Shaping a nanobody against a putative restriction endonuclease

The surface this nanobody covers is a patchwork of helices, loops and strands, where alanines, prolines and larger hydrophobic side chains lie among polar and charged ones. It belongs to a bacterial putative restriction endonuclease domain-containing protein. All structures and outcomes here are a structural model's predictions, plausible but untested by experiment.

The target sequence is: MNWQQICEDPQLRNLPYKIELNETGQLIMTPARLIHGAYQARIVRILAKILPSGECITECAINTPKGTKVADVAWFSSQRWEQVKAQYESPIAPEICVEILSPSNSKVEINTKKRLYFAAGAEEVWTCDEQGKLSFWNQTGELEQSGLAHGFPERID

The starting nanobody is: EVQLVESGGGVVQPGGSLRLSCAASGFTFSDYVMSWVRQAPGKGPEWVSRINYNGAFTYYADSVKGRFTISRDNSKNTLYLQMNSLRPEDTALYYCARYVGKQDPRLSSSQGTLVTVSS

Predicted starting complex, target first:
């Protein structure tokens, strides 16, 4: 399957799952918890205050060599957004990619996503754990704070 | 160690063509979005073109659109830039780069290939 087929499939609409594709085109479906959506909303609200230009996206589909990966929250500069906004999935990463962790995420899965997002042009990749604690990375390693979204709090709960 | 080695530059007359190559090693080339960047004498770096990991999506600066074509061959770990209808303002040192965040120091180690367009 490809991502356009997923987006156009009426049987996949309104499911309480995050949907991704693996490298062989198989669906990966992850159940969503209530707090997951709350953290998405909180992160978008804070990002929009700190970075009023550009575009905040939830559930941002990114085309990668390992399939279609979905960042829970994304921020695109206006320049990148204008280049990708007509696509069913982005051929490049947004500058900021955020993963909200759940019990079903493995450490290997998250590390693979970080690597793929950086290889696709992400400047920062963030994680938000189940307690609302943010961690920030760039390509060289973990950061104490975001260099792009100055003042973004370490906790959002 | 990440290595990117550019070649194919030279001196051409206006209206001429050149094909640049960039040989990549030390990383999984097919995972990366790749770019061409140029730096004219006395100027800052200027982004030229970008290509996604499998080559399905290409992007160009307005100054080169319609004249330059980016491509890649993942089986050879090689990035290309076909430059047609060259103009004197295309004179620059051309670098290939991974399309990564601002803080990637490996972008600064590329030697580049010089393109001179003069009559």
């Amino acid at each position: 399957m490809n991502w356009q087929q997923i987006c156009e499939d009426p049987q996949l609409r309104n499911l309480p799952y995050k949907i991704e594709l693996n490298e062989t085109g198989q669906l990966i479906m992850t159940p969503a918890r209530l707090i997951h959506g709350a953290y998405q909303a909180r992160i978008v609200r804070i990002l929009a205050k700190i970075l009023p230009s550009g575009e905040c996206i939830t559930e941002c589909a990114i085309n990668t060599p390992k399939g279609t990966k979905v960042a829970d929250v994304a921020w695109f500069s206006s320049q990148r957004w204008e280049q990708v906004k007509a696509q069913y999935e982005s051929p490049i990463a947004p500058e900021i990619c955020v993963e909200i962790l759940s019990p079903s995420n493995s450490k290997v899965e998250i590390n693979t996503k970080k690597r793929l997002y950086f290889a696709a042009g992400a400047e920062e990749v963030w994680t938000c754990d189940e307690q609302g604690k943010l961690s920030f990375w760039n390509q060289t390693g973990e950061l104490e704070q975001s260099g792009l979204a100055h003042g973004f709090p370490e906790r959002i709960d | 160690e990440v290595q990117l080695v550019e070649s194919g530059g030279g001196v051409v007359q206006p209206g001429g063509s050149l094909r640049l190559s960039c040989a990549a090693s030390g990383f999984t080339f097919s995972d990366y979005v790749m770019s061409w960047v140029r730096q004219a004498p006395g100027k800052g770096p200027e982004w030229v073109s970008r290509i996604n990991y499998n080559g399905a999506f290409t992007y160009y600066a307005d100054s080169v659109k319609g004249r330059f074509t980016i491509s890649r061959d993942n089986s050879k770990n090689t990035l290309y830039l076909q430059m047609n209808s060259l103009r004197p303002e295309d004179t620059a040192l051309y670098y290939c780069a991974r399309y990564v965040g601002k803080q990637d120091p490996r972008l600064s180690s590329s030697q580049g290939t010089l393109v001179t367009v003069s009559s």

Each round makes one or two mutations in the incumbent, the best design so far, and is judged against it. Mutations are always in the binder.

What does K102I, in the binder's third loop, do? It is predicted to boost binding. The lysine only grazes target E123 and L148, whereas the isoleucine rests against L148 and makes a backbone hydrogen bond to E123. A hydrophobic side chain probably suits the leucine better and may help seat the backbone. K102I is carried forward.

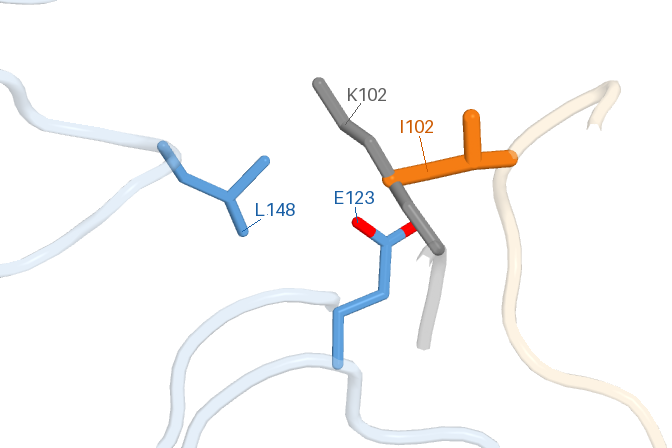
K102I beside target E123 and L148, with the old binder overlaid on the new pose, the old side chain gray, the new one orange and target residues blue. Here and below, any dashes link polar atoms that lie close in one sampled model; only those that persist from model to model count as bonds in the text.

How does Y32D, in the first loop, fare? Predicted binding is sharply reduced. The tyrosine lies against target A119, while the aspartate variant has no reliably modelled placement. A short, charged side chain is likely a poor partner for alanine's methyl group. The incumbent stays.

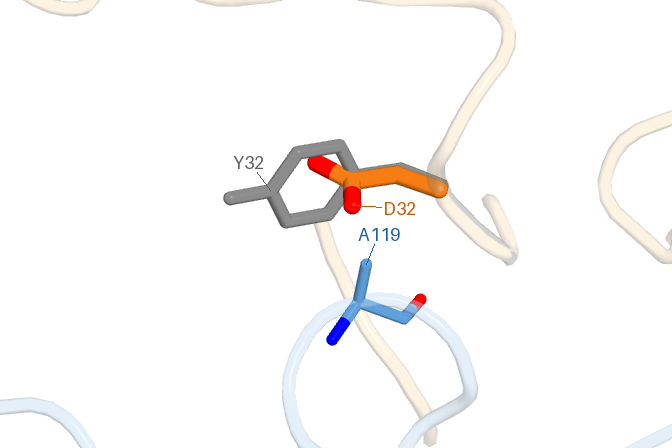
Y32D near target A119, with the variant overlaid on the earlier pose.

What follows from pairing F57N, by the second loop, with V100H in the third? Predicted binding is essentially unchanged. The phenylalanine touches target Q87 and P91, and the asparagine keeps only P91. Meanwhile the histidine reaches target Q139, where the valine merely brushed target R80. A loss and a gain may cancel, and neither mutation is kept.

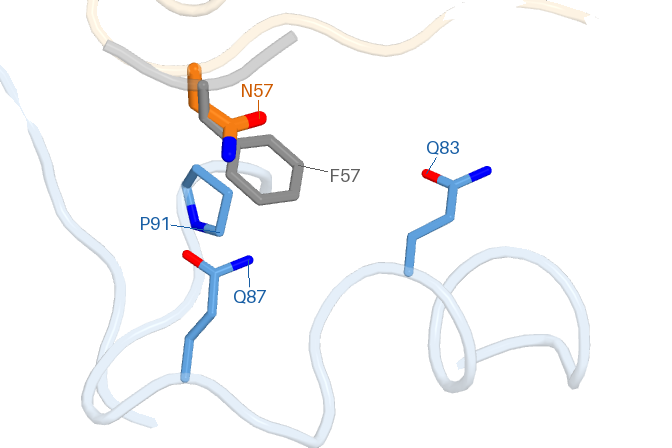
F57N with target Q83, Q87 and P91.

What about V33Y together with F57L? The pair is predicted to destabilize the complex severely. Binder V33 nestles against target I92 and A120, and its backbone hydrogen-bonds to that of A119. The variant cannot be placed with confidence. Tyrosine may be too bulky here, but the ring of binder F57 is also gone, so the blame cannot be divided. Both are dropped.

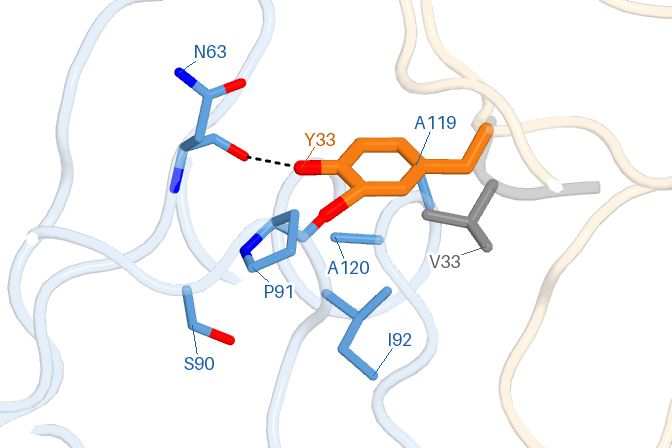
V33Y among target N63, S90, P91, I92, A119 and A120.

Where do Y32F and L107D lead? Predicted binding is improved. Phenylalanine sits on target A119 as tyrosine did, so that contact needs no hydroxyl. Binder position 107, at the end of the third loop, has no lasting contact with the target before or after. The contacts do not reveal which mutation helps, and both join the incumbent.

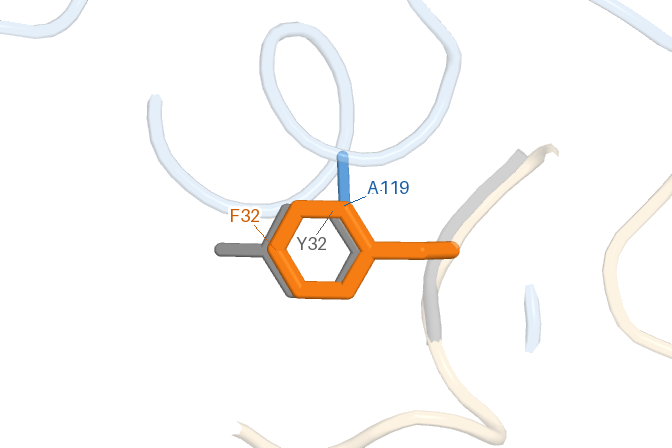
Y32F beside target A119.

What happens with R50L and Y53M, in and around the second loop? They are computed to be unfavorable. Leucine keeps the arginine's contact with target I92 but cannot make its hydrogen bond to Q83. The tyrosine spans target N63, T64 and P65, while methionine meets P65 and A120. Farther off, binder I102 loses its hold on target E95, E123 and L148, suggesting a shift across the interface. The incumbent stands.

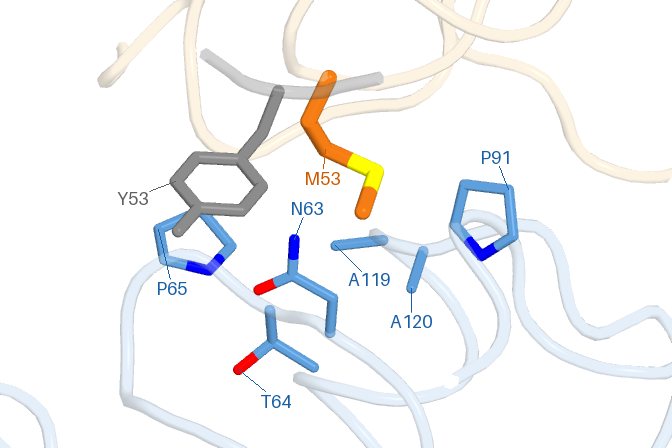
Y53M with target N63, T64, P65, P91, A119 and A120.

What does F57L do alone? It is predicted to diminish binding greatly, and is discarded. Leucine retains target P91 but gives up Q87. Yet asparagine lost the same contact with no net cost when paired with V100H on an earlier incumbent. That partner may have compensated, or a polar residue may suit this spot better than leucine does; the contacts leave it open.

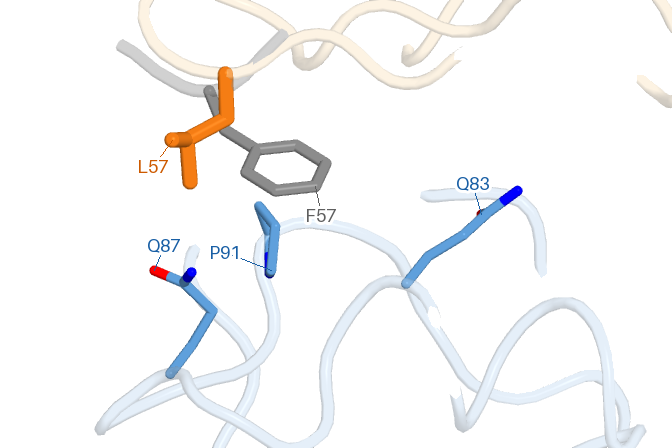
F57L with target Q83, Q87 and P91.

How do V33I and Y53F perform together? They are computed to be strongly unfavorable. Both new side chains keep their predecessors' contacts. Elsewhere, binder V100 gains target Q139, but binder N52 leaves target P91 and binder I102 leaves target E95 and L148. Isoleucine's extra carbon might nudge the nanobody out of position, though this round cannot separate that from the missing hydroxyl. Neither is retained.

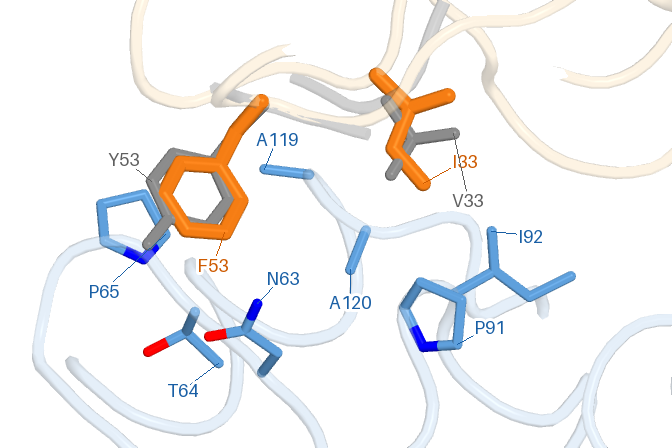
V33I and Y53F among target N63, T64, P65, P91, I92, A119 and A120.

What comes of D31T in the first loop with N52V in the second? Predicted binding falls steeply. In the incumbent, D31 leans on target P65 and N52 on target P91, while the variant finds no dependable pose. Both replacements branch close to the backbone and could strain their loops, but either might be responsible. The incumbent is unchanged.

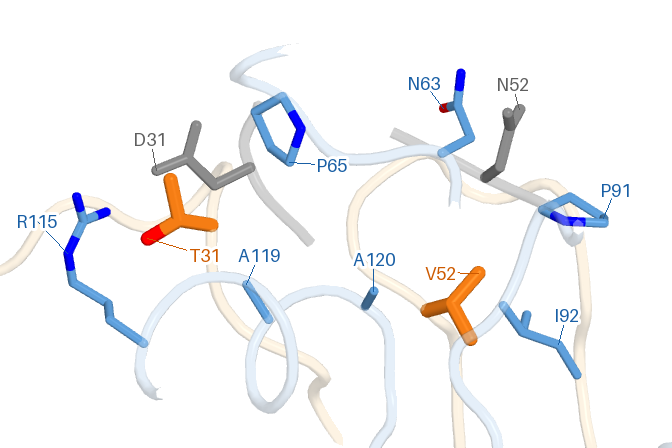
D31T and N52V with target N63, P65, P91, I92, R115, A119 and A120.

And V33M combined with Y99W? This pair is predicted to destabilize the complex greatly, and is set aside. Binder V33 fits against target I92 and A120, and Y99, in the third loop, lies on target G121. With both enlarged, no trustworthy arrangement emerges. Crowding against the small alanine or glycine is a reasonable guess.

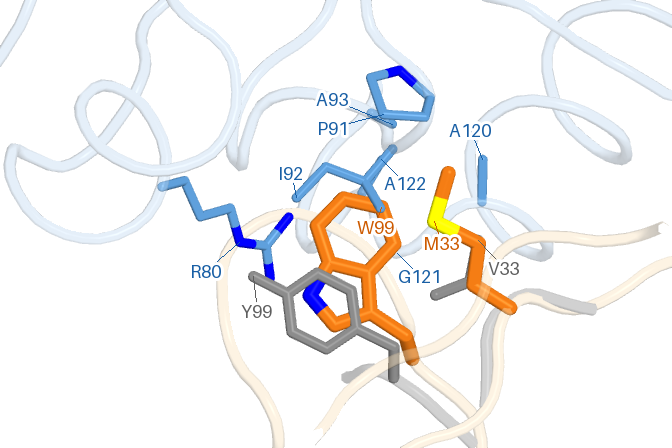
Y99W and V33M overlaid on the earlier pose, near target R80, I92, A120 and G121.

What if V33Y comes with Y53M? Predicted binding is greatly reduced, and both are rejected. The valine's fit against target I92 and A120 and the tyrosine's cover of target N63, T64 and P65 give way to an uncertain pose. Y53M appeared earlier in a milder loss, which casts suspicion on bulk at binder position 33 without proving it.

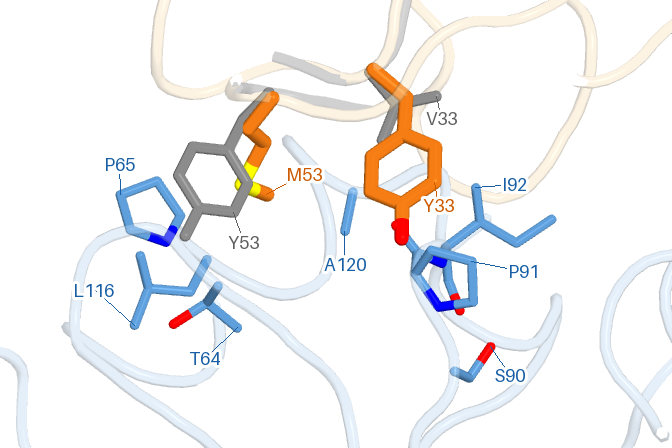
V33Y and Y53M overlaid on the earlier pose, near target T64, P65, I92 and A120.

What is the effect of N52Q with Y59S, on the strand after the second loop? Together they are predicted to stabilize the complex. Glutamine, one carbon longer than asparagine, keeps target P91 and adds a hydrogen bond to N63. Serine preserves the tyrosine's contact with target Q83 and also hydrogen-bonds to it. Binder W47 now meets target Q79, perhaps because the smaller serine allows a closer approach. Either mutation or both may supply the gain, and both are carried forward.

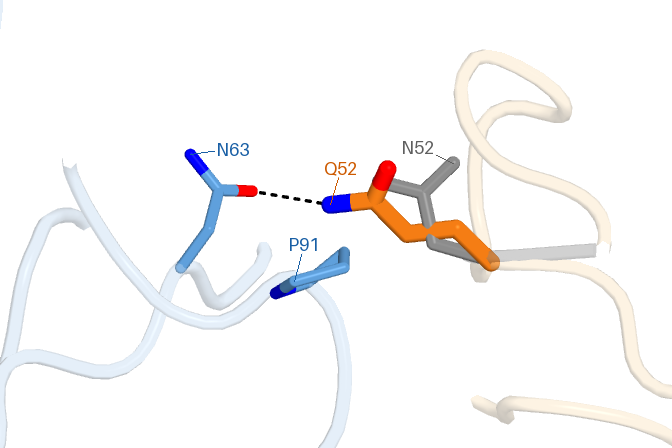
N52Q with target N63 and P91.

How does this incumbent respond to Y53F and Q103N? Predicted binding is about the same. Phenylalanine still covers target N63, T64 and P65, but lacks the tyrosine's hydrogen bonds to N63 and the T64 backbone. In the third loop, glutamine skims target E123 and G147, and asparagine makes no steady contact. The ring seems to matter more than its hydroxyl, which points tentatively to V33I in the earlier pairing. The incumbent remains.

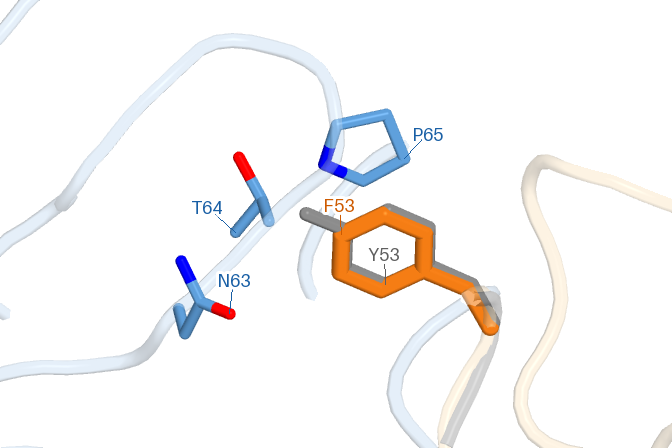
Y53F with target N63, T64 and P65.

What about D31E alongside Q103N? The combination is computed to be roughly neutral. Glutamate keeps the aspartate's contact with target P65 and adds a salt bridge to R115, while binder N103 only brushes target G147 and L148. Pairing charges means shedding water, which may offset their attraction. Neither mutation is adopted.

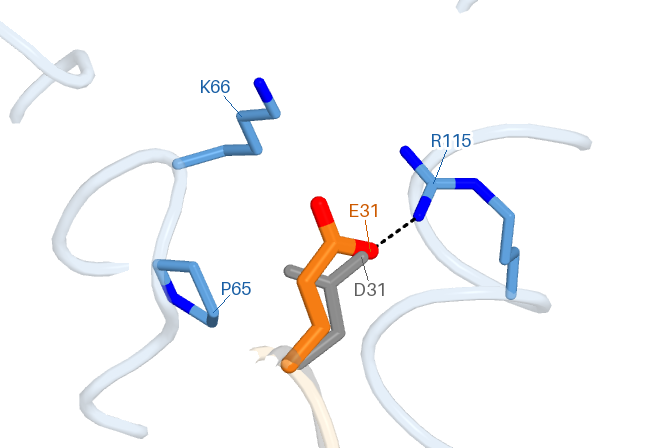
D31E with target P65, K66 and R115.

What do S30D in the first loop and V100A in the third bring? Predicted binding is effectively unchanged. Before and after, binder position 30 scarcely reaches target P65, and position 100 scarcely reaches target R80. Such marginal contacts probably leave little to gain or lose, and the incumbent is kept.

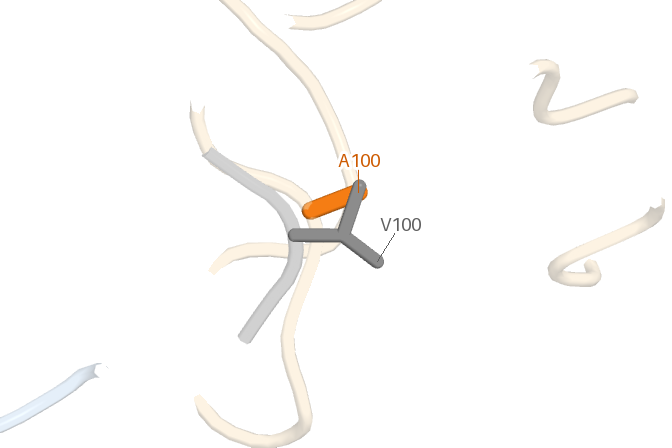
V100A, with no target residue near enough to be drawn.

The best design overall carries Y32F, N52Q, Y59S, K102I and L107D. Its predicted binding is greatly improved over the start, and its interface is modelled with confidence.

Its sequence is: EVQLVESGGGVVQPGGSLRLSCAASGFTFSDFVMSWVRQAPGKGPEWVSRIQYNGAFTSYADSVKGRFTISRDNSKNTLYLQMNSLRPEDTALYYCARYVGIQDPRDSSSQGTLVTVSS

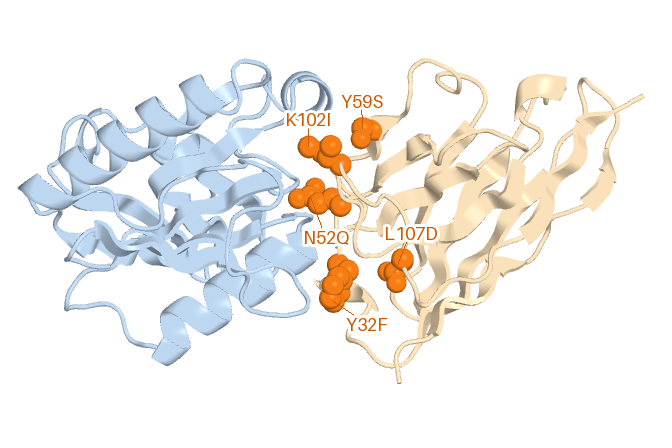
The whole final complex, with the target pale blue, the binder pale orange and side chains that differ from the start as orange spheres.

What, then, does this target want from a binder? The predictions favor a compact valine at binder position 33, against target I92 and A120, beside an aromatic ring at 32 on target A119. They favor another ring at 53 across target N63, T64 and P65, phenylalanine at 57 against target Q83, Q87 and P91, and a hydrophobic isoleucine at 102, which ends up against target W75, E95 and L148. Polar partners for target N63 and Q83, supplied together by binder Q52 and S59, are also favored. Binder W47, R50 and Y99 add further packing, although R50 lies near the like charge of target R80.

Binder positions 30, 100 and 103 appear tolerant of the changes tried, and an added salt bridge from 31 brings no evident predicted gain. The predictions argue most directly against aspartate at 32 and leucine at 57. They also disfavor R50L with Y53M, D31T with N52V, and every tested combination that enlarges V33.